The site on this Burkholderia DUF4123 domain-containing protein poses a problem of mixed chemistry. Leucines, a methionine and a tyrosine offer nonpolar surface, but they lie among arginines and acidic residues. A binder must cover the oily patches while leaving nearby charges either paired or exposed to water.

Target sequence: MSIRIVFEAWRARARLPVRLFGLADGLLYSEVSGAFPNRTGESTMALLDATPDASLADAGPWMFDCERIDSDTQAALARLARSEYGVSWIVSAYQVRQLASELRQRLDAILPDGRHAMLRYYDARVMRYLAPALGSSEGTMFFSPTFDWLIEIDGKLSRAHPHAA

Starting binder sequence: SRLFKLVFYKDWTVSLLPKFKESSPKYKKAMEVVNQIEKVINRKDEDTEEAKKKKGIEIMKLLPKLAKVIFGDSSDSDLK

The 80-residue minibinder engages mainly through two helices. Helix 1 lies along target Leu111, Met118 and Tyr129, while helix 3 runs from target Leu56 past Leu28 to Val126. All structures and outcomes here are computed from predictions of the complex, with none measured in the laboratory. Each step is made from, and compared with, the best variant so far, called the working design.

## Step 1: I57L, L63D, D73Q

Together, I57L, L63D and D73Q are predicted to diminish binding sharply. In helix 3, Ile57 rests against target Leu56 and Leu63 against target Arg120, while the binder's loop residue Asp73 pairs with target Arg128. The variant cannot be placed reliably, so lost nonpolar packing and a lost salt bridge are only plausible causes.

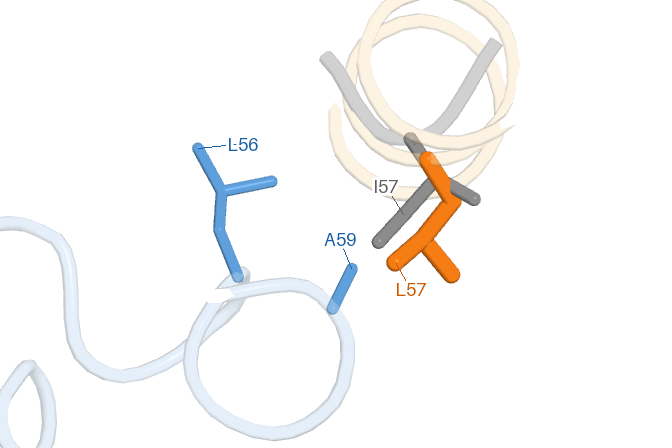
I57L overlaid on the earlier pose near target Leu56 and Ala59, with the old side chain gray, the new one orange and target residues blue. In every panel, a dashed line is a polar contact in that particular model; the text goes by what most predictions agree on, which may be fewer bonds.

## Step 2: K5N, K68Y

With K5N and K68Y, predicted binding falls steeply. Binder Lys5 forms a salt bridge with target Asp108 and lies against Ala117 and Met118; binder Lys68 pairs with target Glu84. No dependable complex emerges, but neither neutral replacement could preserve its charge pair.

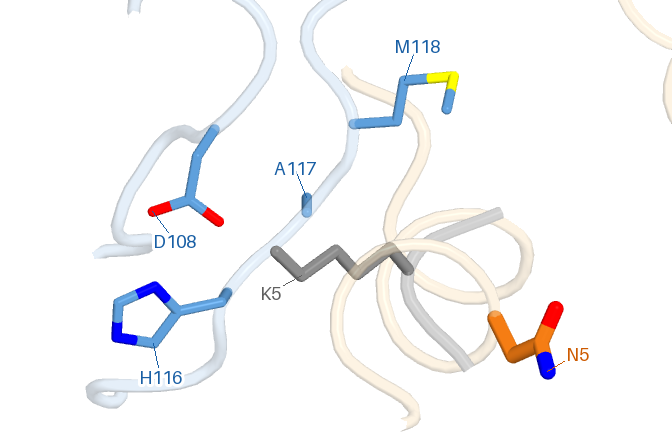
K5N overlaid on the earlier pose, with target Asp108, Ala117 and Met118.

## Step 3: W12L, A67Y

W12L and A67Y are predicted to diminish binding greatly. Binder Trp12 spans target Leu111 and Tyr129, while Ala67 in helix 3 grazes target Arg120, Asp123, Arg125 and Val126. Leucine may underfill the first space and tyrosine overfill the second, although the variant's placement is uncertain.

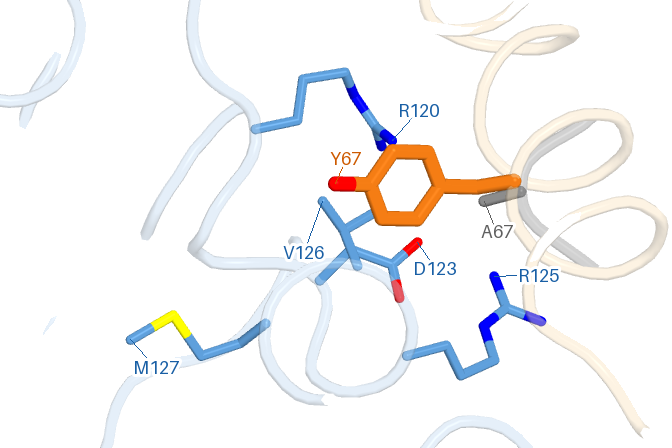
A67Y overlaid on the earlier pose, with target Arg120, Asp123, Arg125 and Val126.

## Step 4: R2S, Y9I

The helix 1 replacements R2S and Y9I are predicted to boost binding. Ser2 hydrogen-bonds to target Asp53 where arginine made a salt bridge, and Ile9 gives up tyrosine's contacts with target Met118 and Arg120. The binder shifts: its Phe4 settles against target Leu48 and Asp53, and its Leu3 backbone bonds to Asp53, while its Lys5 and Leu6 lose contacts. The gain may come from this new seating as a whole. Both replacements enter the working design.

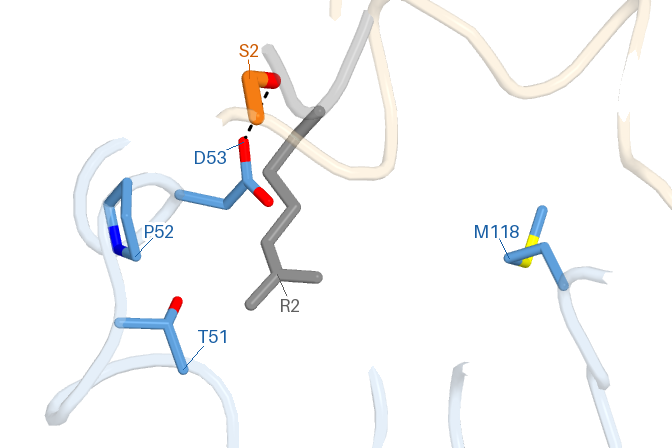
R2S beside target Pro52, Asp53 and Met118.

## Step 5: F4D, S15N, K53T

A large loss of binding is predicted for F4D, S15N and K53T. Binder Phe4 now contacts target Leu48, Asp53 and Met118, whereas binder Ser15 and Lys53 make little or no contact. Aspartate would remove the ring and bring like charges together, a reasonable suspicion given no reliable model of the variant.

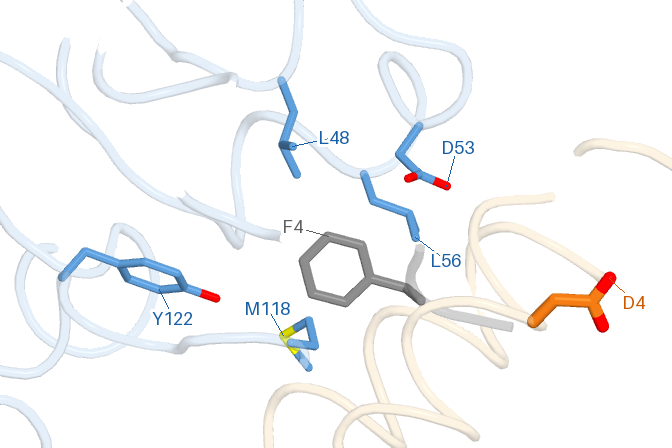
F4D overlaid on the earlier pose, with target Leu48, Asp53 and Met118.

## Step 6: G56S, P64Y

Combining G56S with P64Y is predicted to diminish binding severely. In helix 3, Pro64 fits against target Leu28 and Arg120, its backbone bonding to Arg125, and Gly56 brushes target Leu56. Either larger residue might crowd the interface, but the new contacts cannot be established.

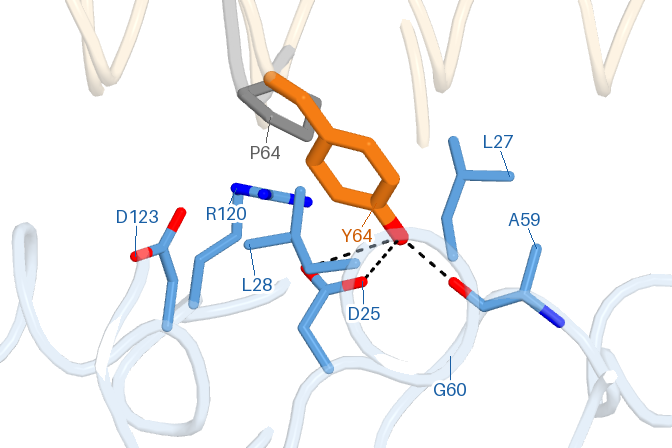
P64Y among target Leu27, Leu28, Arg120 and Asp123.

## Step 7: I57L, A67V

Predicted binding drops sharply with I57L and A67V. Leucine would reshape the side chain that meets target Leu56. Valine, less favorable in a helix than alanine, would add bulk beside target Arg120, Asp123 and Val126. The variant has no trustworthy placement, so either conservative-looking change could be responsible.

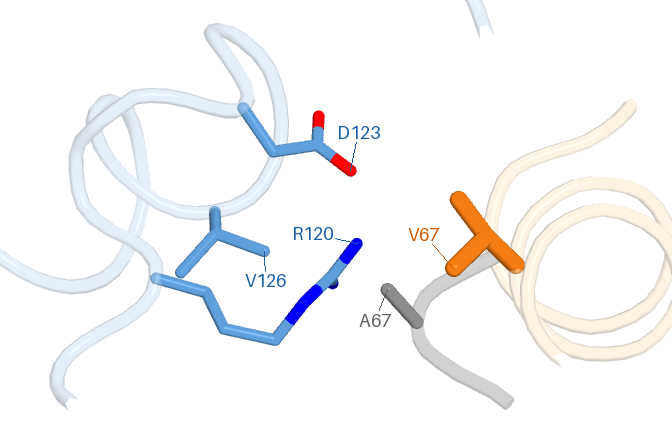
A67V beside target Arg120, Asp123 and Val126.

## Step 8: F4E, P64A, S77K

F4E, P64A and S77K are together predicted to diminish binding greatly. Binder Glu4 keeps none of phenylalanine's packing. Binder Ala64 retains the backbone bond to target Arg125 but loses proline's fit against Leu28 and Arg120. Position 77, in a binder loop, has no stable contact either way. The binder shifts, bringing its Phe8 onto the target but breaking backbone bonds to target Asp53 and Met118, so both helices may contribute to the loss.

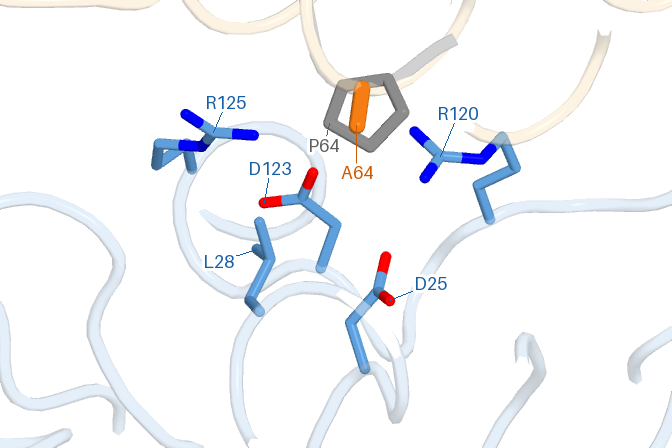
P64A with target Leu28, Arg120 and Arg125.

## Step 9: V7I, A67L

V7I with A67L gives much weaker predicted binding. Binder Val7 has no lasting target contact, which directs suspicion toward the added bulk facing target Arg120, Asp123 and Val126. Tyrosine, valine and leucine at binder position 67 all accompany unreliable complexes. This suggests a tight space, although none is tested alone.

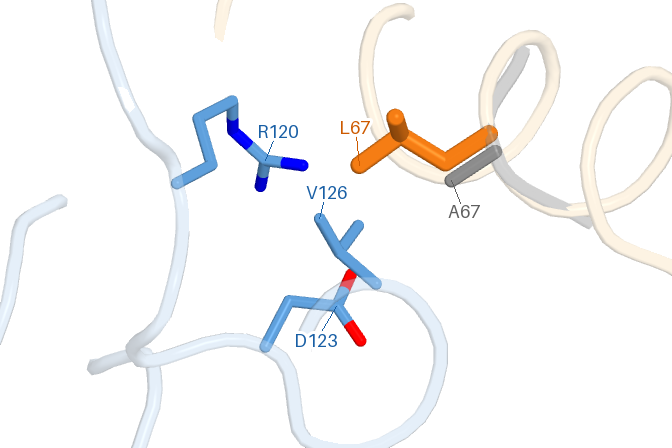
A67L overlaid on the earlier pose, with target Arg120, Asp123 and Val126.

## Step 10: F4E, G56E

Introducing two glutamates, F4E and G56E, is predicted to diminish binding steeply. Binder Glu4 leaves the patch around target Leu48 and only skims His116, while binder Glu56 lightly meets target Ser55 and Leu56. Backbone bonds to target Asp53 and Met118 again break as the binder moves. A new salt bridge from binder Lys5 to target Asp53 apparently cannot compensate.

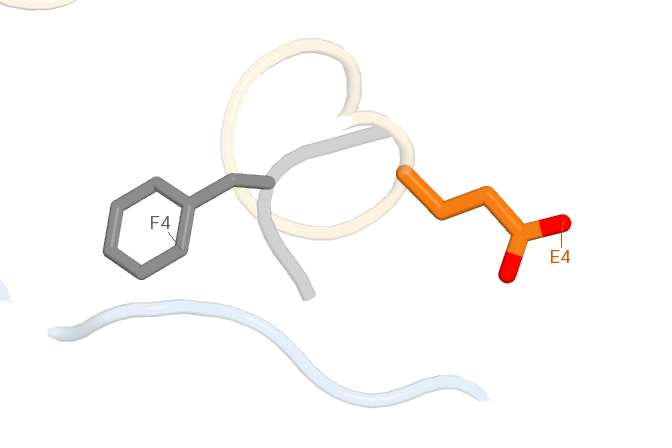
F4E with the old binder overlaid on the new pose and no target residue close enough to draw.

## Step 11: G56A, F71E

For G56A and F71E, the prediction is greatly diminished binding. Phe71 in helix 3 covers target Val126 and Tyr129, a surface poorly suited to a carboxylate. Alanine also adds a methyl group near target Leu56, and with no credible complex, neither explanation can be excluded.

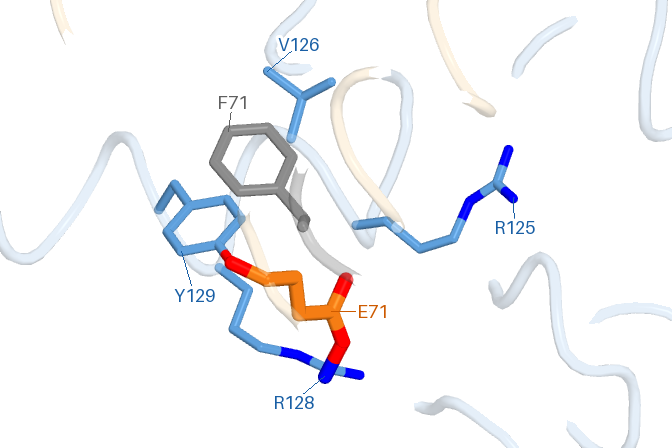
F71E beside target Arg125, Val126, Arg128 and Tyr129.

## Step 12: V7L, K10L, W12Y

V7L, K10L and W12Y are predicted to diminish binding strongly. Binder Leu7 gains contact with target Met118, and binder Leu10 with target Leu111, Arg115 and Ala117. However, binder positions 10 and 12 lose their backbone bonds to Met118. The smaller Tyr12 keeps target Leu119 and Leu130 but loses Val126, Tyr129 and Ala133, and the shift costs binder Pro64 its bond to target Arg125. The added nonpolar contact seems insufficient to repay these losses.

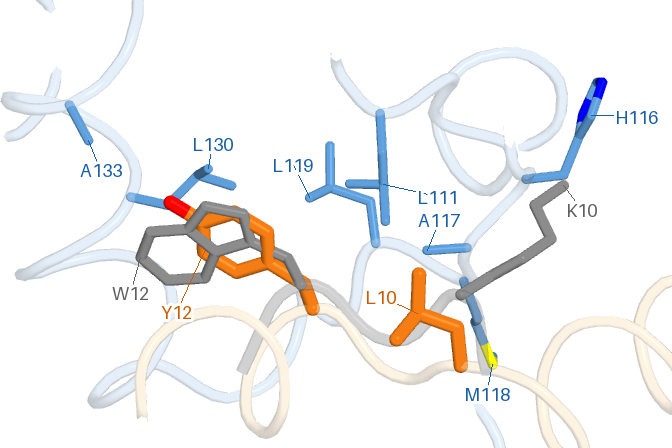
W12Y and K10L with target Leu111, Met118, Leu119 and Leu130.

## Step 13: S2M, F8G, I9Y

Together, S2M, F8G and I9Y boost predicted binding. Binder Met2 trades serine's hydrogen bond for packing against target Leu48, Asp53, Leu56 and Met118, a largely nonpolar patch suited to its flexible chain. Restored binder Tyr9 lies against target Met118 and Arg120 and hydrogen-bonds to the latter. Binder Gly8 lightly meets target Leu111 and Arg115 through Ala117, where Phe8 had no persistent contact; removing the ring may let the helix approach this strand.

As the binder shifts, its Lys5 pairs with target Asp53 and its Phe4 leaves target Leu48 and Asp53. All three replacements are carried forward, with their separate contributions unresolved.

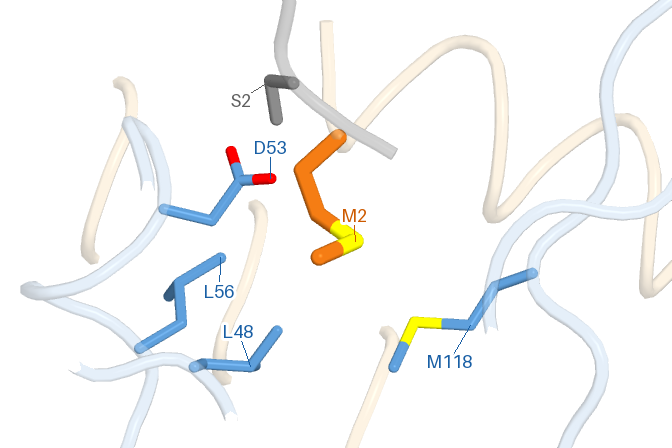
S2M among target Leu48, Asp53, Leu56 and Met118.

## Step 14: L6V, I57V, F71W

Binding is predicted to diminish sharply with L6V, I57V and F71W. Binder Leu6 grazes target Met118, and binder Ile57 meets target Leu56. Binder Phe71 fits against target Arg125, Val126 and Tyr129, with a backbone bond to Arg128. The valines may be too short or tryptophan too large; the complex is too uncertain to tell.

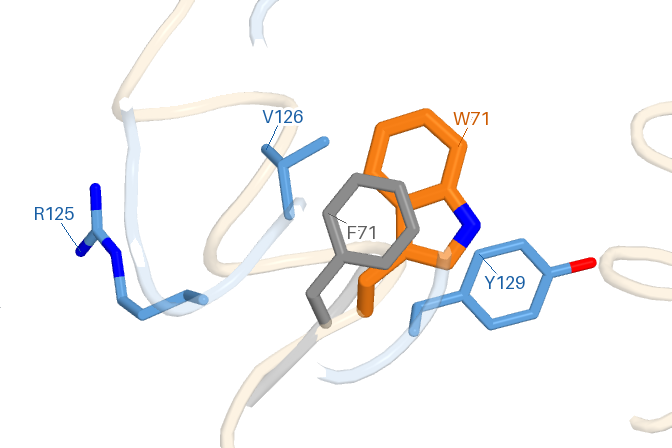
F71W overlaid on the earlier pose, with target Arg125, Val126 and Tyr129.

## Step 15: M2S, F4E

M2S and F4E leave predicted binding essentially unchanged. Binder Ser2 exchanges methionine's packing for a hydrogen bond to target Asp53, and binder Leu6 gains contact with target Met118, perhaps offsetting contacts lost by binder Tyr9 and Trp12. Binder position 4 only brushes target His116 before and after, which may explain why glutamate is tolerated here. The working design stays as it is.

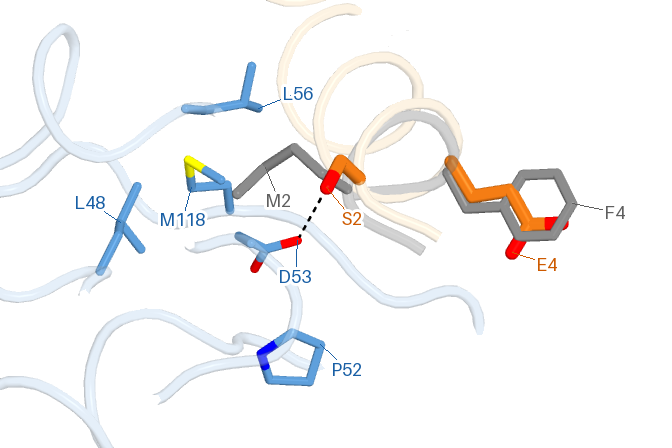
M2S and F4E with target Leu48, Asp53, Leu56 and Met118.

## The resulting design

The best design is that of step 13. It differs from the start only by R2M and F8G, yet is predicted to bind far better, with a confidently modelled interface.

Final binder sequence: SMLFKLVGYKDWTVSLLPKFKESSPKYKKAMEVVNQIEKVINRKDEDTEEAKKKKGIEIMKLLPKLAKVIFGDSSDSDLK

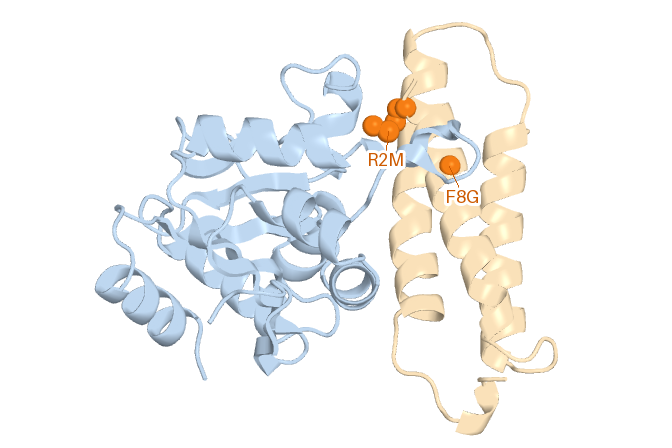
The final complex, with the target pale blue, the binder pale orange and the changes from the start, R2M and F8G, marked by orange spheres.

On binder helix 1, the predictions favor methionine or serine at position 2, near target Asp53, in combination with Gly8 and Tyr9. The rings of Tyr9 and Trp12 cover target Met118, Arg120, Leu111 and Tyr129. On helix 3, nonpolar Ile57, Met60, Pro64 and Phe71 cover target Leu56, Ala59, Leu28 and Val126. Binder Lys5, Asp11 and Lys68 supply complementary charges for target Asp53, Arg115 and Glu84, respectively.

Because every step combines replacements, the cautions are inferences. The predictions favor keeping binder positions 56 and 67 small, preserving the shapes of Trp12, Ile57, Pro64 and Phe71, and avoiding acidic residues wherever a nonpolar side chain does the packing. At position 4, that last caution appears to depend on how helix 1 is seated.